Redesigning a minibinder against a Streptomyces zeta toxin domain-containing protein

The target sequence, which may cover just one domain of the protein, is: MEGLLAEHEGVILGDRHKETPTWAFLTANLGRLKSAGVKTVYLESLREDSHQAEIDAYLRSGTLSDGLNHFLSEYDRINDVIGRGMTQFLPEARRQGVRVVGVDGMPARWQRGPESSHRRAATMNTYAEQAVRRDREGREDPGKYLMELGTAHGAAHRSDSGAPVSFDGQEFPAVFPGMSDLLGVPAVTYTDREHPDASGLRRIRPGERK

The starting binder, 65 residues long, is: MIKELVKRFGIAEDLLYFGRQDDGDFKAVFEKSLGRELTEEEKKAVDELFSKDPDEVYEELKKYE

Predicted structure:
Amino acid sequence: MEGLLAEHEGVILGDRHKETPTWAFLTANLGRLKSAGVKTVYLESLREDSHQAEIDAYLRSGTLSDGLNHFLSEYDRINDVIGRGMTQFLPEARRQGVRVVGVDGMPARWQRGPESSHRRAATMNTYAEQAVRRDREGREDPGKYLMELGTAHGAAHRSDSGAPVSFDGQEFPAVFPGMSDLLGVPAVTYTDREHPDASGLRRIRPGERK
Amino acid sequence: MIKELVKRFGIAEDLLYFGRQDDGDFKAVFEKSLGRELTEEEKKAVDELFSKDPDEVYEELKKYE
């Protein structure tokens, strides 16, 4: 991890829903990541368009709003990480002085039917790239970053059919760029999900969905 | 049951967001949030609601905020 941060502006860390050690990894290693130059952690698991102001207020003051508290509690319960989840990570980020920025958005709809995973990946990758660039664009010294997201978003995502996908007046290429390609930084994931550390990471491969 | 869940999440968009993460399996989301299994009647009600157009579902859920 530190070696990649020495050579790049950021690193993408892929996880798997409900099986990922992400919060334990981040909480245990944030001090080391900060020492390696990380000033910001971007989270796919947080929405830019809902709770960011409440997160910023918490990081600044230590005051946890009722709305943010409810969200964190439900997140940890739904993902089976009570006592070791986002509720533990956010206080650690405040203690270390590391920014936490949500890069997901709710286009207000779930996706259904054929190729829904491909359309979701393309839509979410596009949104997250723009969110990272907006956040960094206005900052004089943004430092380095770590970005958390589902492994399927890290490298190129292939349609189930192998063909381009048309939906709702939009066309998606058969192979949509991963976040590593879009942001120009390496994407890695866990080799050992039970005992994650920086030595237990590997590169995400094109087409990997995990 | 749905009114209770919307109040628990605080806003309809958070509820829909968690459902998106589970590929639209709102029954699983609701069971984990409530800490119990849904009854068959509750499962049917959830299936009927979320079979609708997503825009209609969003507007319906906002009524309980």
């Amino acid at each position: 991890m530190e070696g990649l941060l020495a050579e790049h502006e950021g690193v993408i860390l892929g996880d798997r829903h409900k099986e990922t050690p992400t919060w334990a990894f981040l909480t245990a290693n944030l001090g080391r990541l900060k020492s390696a130059g990380v000033k910001t952690v971007y989270l796919e698991s947080l929405r830019e368009d809902s709770h960011q102001a409440e997160i910023d207020a918490y990081l600044r003051s230590g005051t946890l709003s009722d709305g943010l508290n409810h969200f964190l509690s439900e997140y940890d319960r739904i993902n089976d990480v009570i006592g070791r989840g986002m509720t533990q990570f956010l206080p650690e980020a405040r203690r270390q002085g590391v920014r936490v920025v949500g890069v997901d958005g709710m286009p207000a709809r779930w996706q259904r039917g054929p190729e829904s995973s491909h359309r979701r990946a393309a839509t979410m990758n596009t949104y997250a790239e723009q969110a990272v660039r907006r956040d960094r664009e206005g900052r004089e010294d943004p430092g380095k970053y770590l970005m958390e997201l589902g492994t399927a978003h890290g490298a190129a995502h292939r349609s189930d059919s192998g063909a381009p996908v048309s939906f709702d007046g939009q066309e998606f290429p058969a192979v949509f760029p991963g976040m590593s390609d879009l942001l120009g930084v390496p994407a890695v994931t866990y080799t050992d999900r039970e005992h994650p550390d920086a030595s237990g990471l590997r590169r995400i491969r094109p087409g990997e969905r995990k | 049951m749905i009114k209770e869940l919307v109040k628990r999440f605080g806003i309809a968009e958070d509820l829909l967001y968690f459902g998106r993460q589970d590929d639209g399996d709102f029954k699983a989301v609701f069971e984990k949030s409530l800490g119990r299994e849904l009854t068959e009647e509750e499962k049917k009600a959830v299936d009927e609601l979320f079979s609708k157009d997503p825009d209609e579902v969003y507007e319906e859920l906002k009524k309980y905020e």

The binder's second helix lies against target R47, H51 and a largely hydrophobic patch formed by F71, Y75 and I78. Other binder side chains gather around target W110, in a loop that also carries D104, R109 and R112. All structures and binding effects described here are computed predictions, not measurements. Each round makes substitutions in the incumbent, the best binder so far.

Round 1 combines E4K and I11H. Binder E4 has no steady target contact, and I11, in a loop, grazes target S50. Under this variant, interaction with the target is predicted to be favoured, and it becomes the incumbent. Neither new residue holds a contact, so the interface offers no clear explanation.

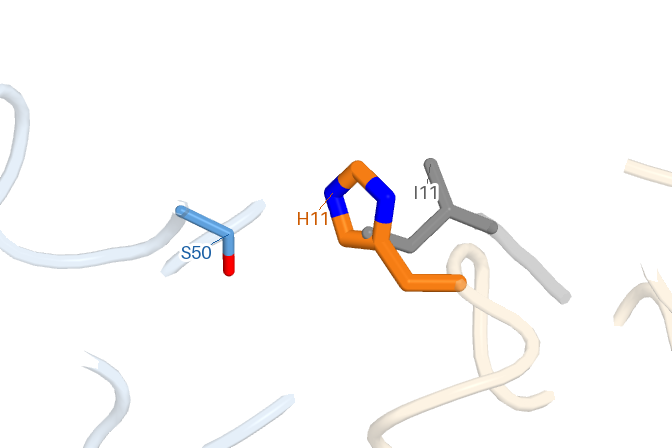
Binder I11H near target S50, with the old side chain gray, the new one orange and the target's residues blue. These views use one predicted model apiece and draw its polar contacts as dashes; the text follows the consensus of the predictions, so the two can differ.

Round 2 tries F9A, K32F and S51N. Binder F9 and K32 rest against target I78, and S51 makes a backbone hydrogen bond with target R112. As I read the prediction, the trio is a large loss for binding, and it is dropped. No reliable bound arrangement emerges, and no single substitution can be blamed.

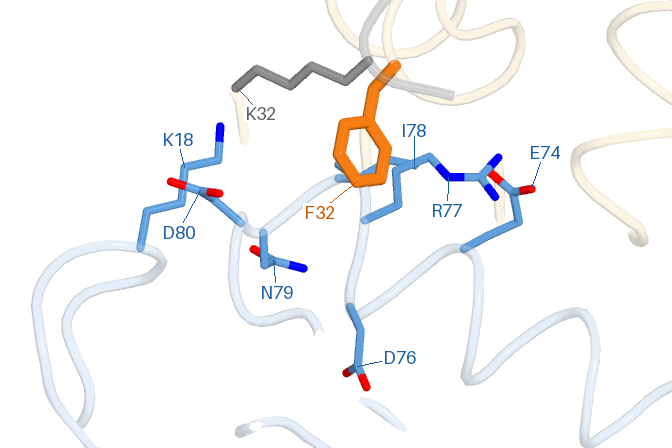
Binder K32F, laid onto the earlier design's pose, near target K18, I78 and D80.

Round 3 makes H11I, D22L and S33A. Binder H11 has no steady partner, D22 forms a salt bridge with target K18, and S33 hydrogen-bonds to target E74 and R77. Against the incumbent, this variant likely wins on predicted binding, and all three substitutions carry forward. I11 brushes target H51, while L22 and A33 settle against target I78. Covering that hydrophobic side chain may help, though this round cannot apportion credit.

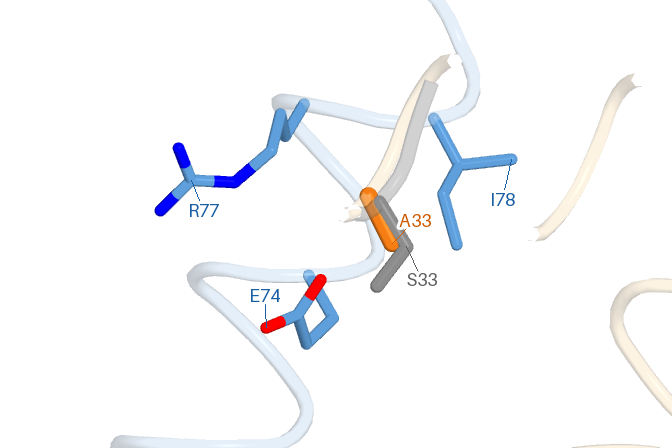
Binder S33A beside target E74, R77 and I78.

Round 4 puts Y17V and R20E in helix 2. Binder Y17 touches target F71 and Y75 and hydrogen-bonds to the S45 backbone. Binder R20 forms a salt bridge with target D104 and lies against R109, W110, R120 and M124. Under this variant, interaction is expected to be disfavoured, so the incumbent stays. V17 reaches only target R47, and E20 pairs with target R120. That new salt bridge apparently cannot repay the lost aromatic packing and D104 pairing.

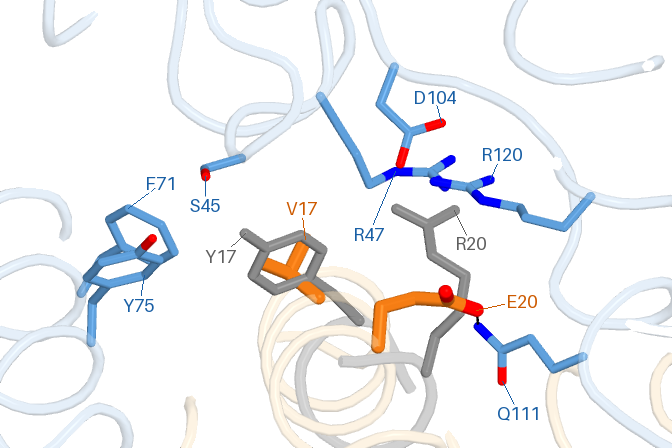
Binder Y17V and R20E among target R47, F71, Y75, D104 and R120.

Round 5 tests D14I alone. Binder D14, in helix 2, hydrogen-bonds to target H51 and touches F71. I take D14I to be a large predicted loss for binding, and it is discarded. The variant cannot be placed confidently on the target. Isoleucine's side chain has neither charge nor hydrogen-bonding ability, which probably suits the neighbourhood of target H51 and R47 poorly.

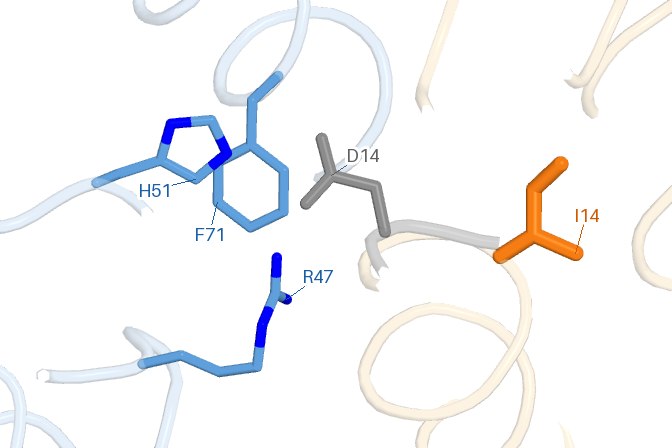
Binder D14I, laid onto the earlier design's pose, near target R47, H51 and F71.

Round 6 combines I11H, P54Y and Y58M. Binder I11 brushes target H51; in helix 5, P54 rests on target W110 and Y58 has no steady contact. Against the incumbent, the set likely loses on computed binding and is not kept. Y54 reaches target M106 as well as W110, H11 and M58 find no partner, and binder A33 leaves target I78. These contacts do not single out a cause.

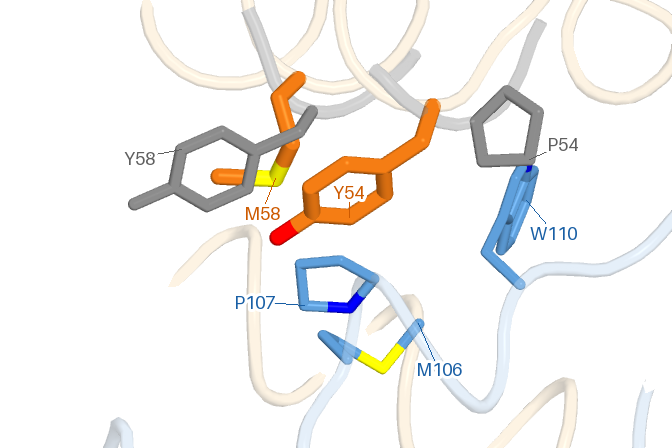
Binder P54Y and Y58M near target M106, P107 and W110, with the old binder laid onto the new pose.

Round 7 makes only P54G, replacing the same proline beside target W110. Interaction is predicted to be disfavoured, and proline stays. G54 scarcely reaches the tryptophan, and binder S51 loses its bond to target R112. Since the tyrosine variant also fell behind, proline's compact, rigid ring may matter more than bulk.

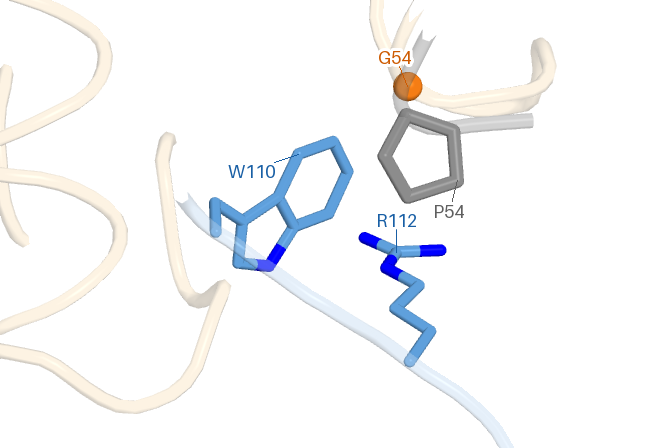
Binder P54G beside target W110 and R112.

Round 8 pairs V29S with S51D. Binder V29, in helix 3, grazes target I78, and S51, in helix 4, has its backbone bond with target R112. The way I see the prediction, this is a large loss for binding, and both are dropped. No dependable complex is available to explain it. Both variants altering S51 fare badly, but neither isolates that position.

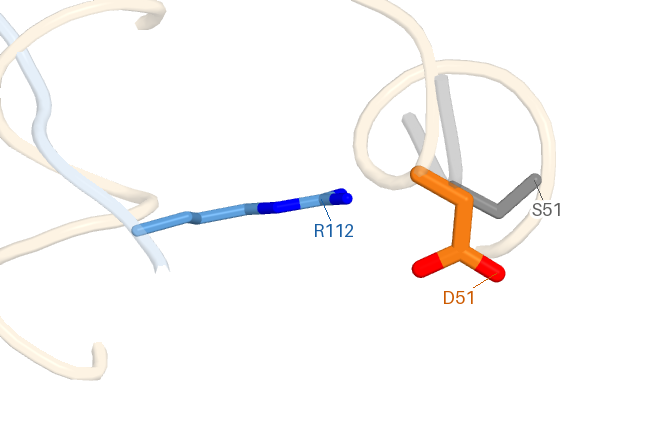
Binder S51D, laid onto the earlier design's pose, beside target R112.

Round 9 tests Q21R in helix 2, where the binder's glutamine hydrogen-bonds to target N79. Against the incumbent, Q21R likely ties on modelled binding and is not adopted. R21 keeps that bond, touches target H17 and Y75, and forms a salt bridge with target E44. Meanwhile binder Y17 loses target Y75 and binder R20 loses target M124, which may cancel the benefit.

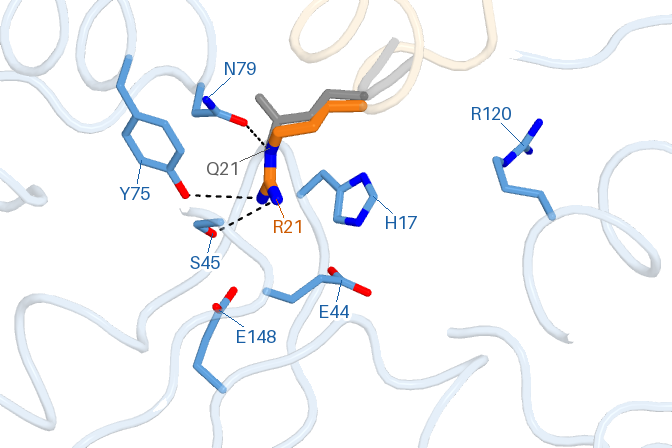
Binder Q21R among target H17, E44, Y75 and N79.

Round 10 makes R20Y, replacing the arginine that pairs with target D104 and lies along W110. Under this variant, interaction is predicted to be strongly disfavoured, so arginine stays. Y20 only skims target R120, and binder D23 loses its salt bridge to that residue. A neutral ring seems unable to supply arginine's charge or flexible reach.

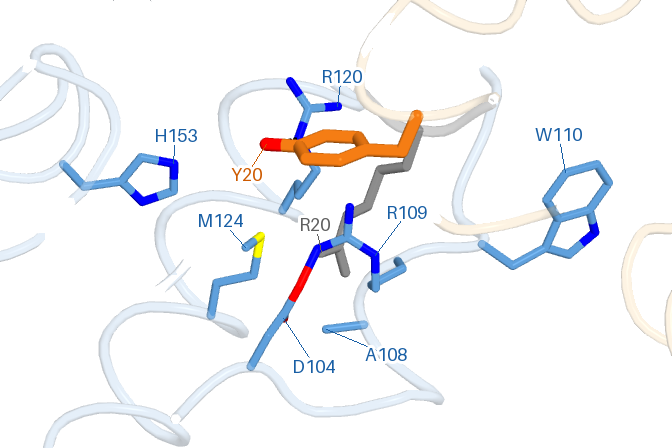
Binder R20Y among target D104, W110, R120 and M124.

Round 11 tries R20W at the same position facing target D104. I read R20W as a predicted loss for binding, and it is set aside. W20 lies against target R109, W110, Q111 and R120 but cannot form the salt bridge. Its broader packing may explain why it costs less than tyrosine.

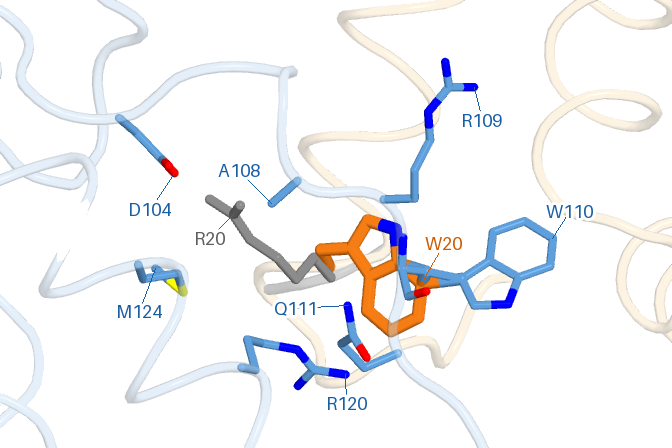
Binder R20W among target D104, R109, W110, Q111 and R120.

Round 12 combines F18L and R20V. Binder F18 nestles among target F71, E74, Y75 and I78, while R20 pairs with target D104. The pair likely loses to the incumbent on predicted binding and is dropped. L18 keeps all but the E74 contact, V20 touches only target W110, and binder Y17 leaves the aromatic patch. The effects are entangled, but every replacement of R20 has given up the D104 salt bridge and fallen behind.

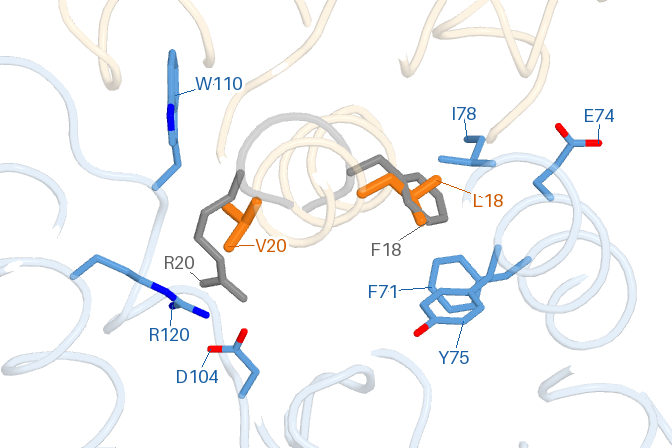
Binder F18L and R20V near target F71, Y75, I78, D104 and W110.

Round 13 makes A33S, restoring serine in helix 3 where the binder's alanine touches target I78. Under this variant, interaction is predicted to be strongly favoured, and it becomes the incumbent. S33 again hydrogen-bonds to target E74, whose carboxylate is a natural partner for a hydroxyl. This suggests that round 3 advanced despite S33A, through H11I, D22L or both.

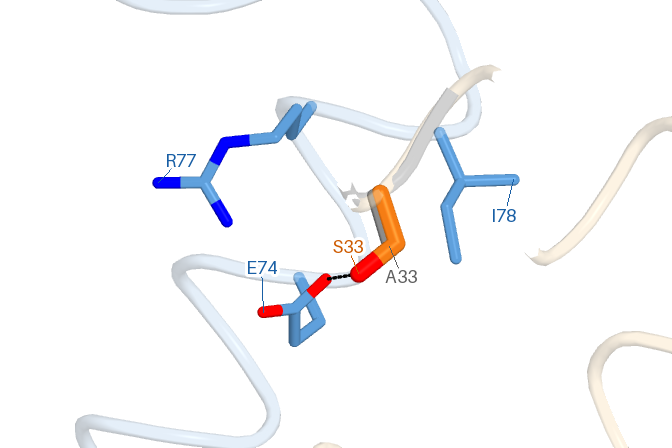
Binder A33S beside target E74, R77 and I78.

Round 14 pairs F18A with Q21V. Binder F18 sits in the hydrophobic patch, and Q21 touches target H17 and hydrogen-bonds to N79. As I see it, the pair is a large computed loss for binding, and the incumbent stands. A18 retains only target I78, while V21 touches target H17 and I78 without the hydrogen bond. The milder result with leucine hints that position 18 needs bulk, although neither substitution there was tested alone.

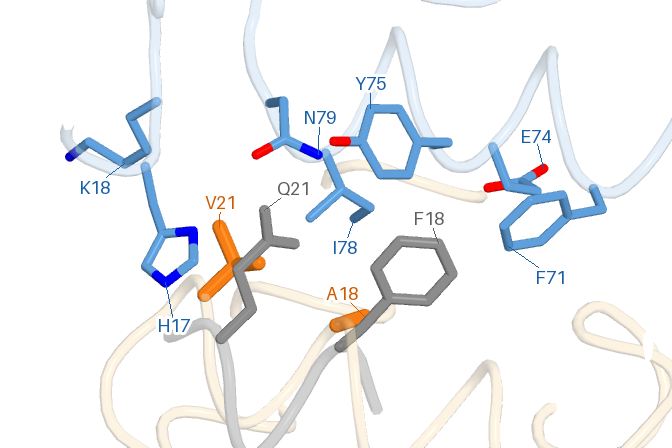
Binder F18A and Q21V among target H17, F71, Y75, I78 and N79.

Round 15 tests F26L in helix 3, where the binder's phenylalanine leans on target W110. Against the incumbent, F26L likely loses heavily on predicted binding and is discarded. L26 makes no steady contact, and binder Q21, D23 and S33 lose polar links to the target. The aromatic ring may help seat the whole binder.

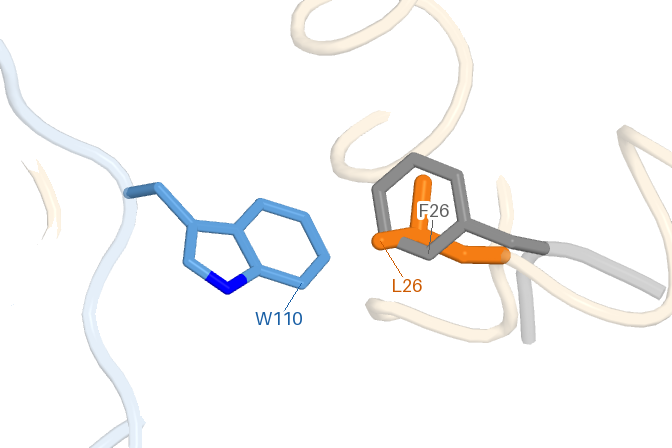
Binder F26L beside target W110.

Round 16 combines I11K and F26H. Binder I11 now grazes target R47, S50 and H51, and F26 rests on target W110. Interaction is expected to be disfavoured, and neither substitution is kept. K11 hydrogen-bonds to the backbone of target S50 and touches H51. H26 holds on to target W110, but binder R20 loses contact with it. Histidine's ring may replace phenylalanine better than leucine does, though I11K clouds the comparison.

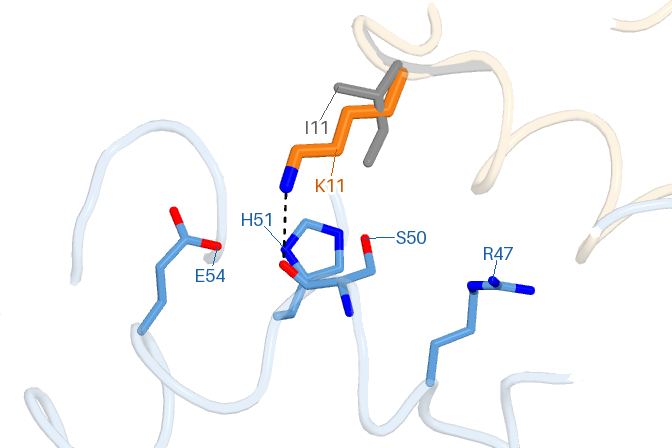
Binder I11K near target R47, S50, H51 and E54.

The best design overall is the incumbent from round 13: MIKKLVKRFGIAEDLLYFGRQLDGDFKAVFEKSLGRELTEEEKKAVDELFSKDPDEVYEELKKYE

It is predicted to bind far better than the start, yet differs only by E4K and D22L. Neither was tested alone and neither steadily touches the target in the final complex, so direct contacts do not explain the gain.

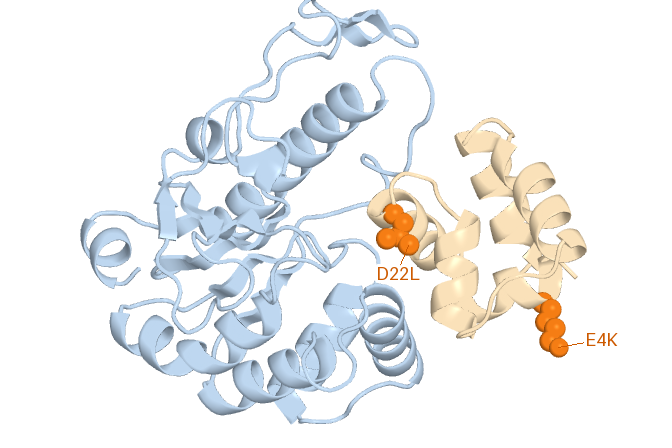
The final complex, with the target pale blue, the binder pale orange and the side chains changed by E4K and D22L as orange spheres.

The predictions favour a binder that covers both hydrophobic areas of this target and matches the polar groups around them. Single substitutions give the clearest evidence: arginine at binder position 20 for target D104, aspartate at 14 for target H51 and R47, serine at 33 for target E74, and phenylalanine at 26 and proline at 54 against target W110. Combined substitutions suggest, less firmly, keeping aromatic residues at binder positions 17 and 18 against target F71 and Y75, and retaining binder K4, L22 and S51. Binder position 21 accepts glutamine or arginine. The predictions discourage shrinking the side chains that cover these hydrophobic areas, or trading the polar partners at 14, 20 and 33 for hydrophobic ones.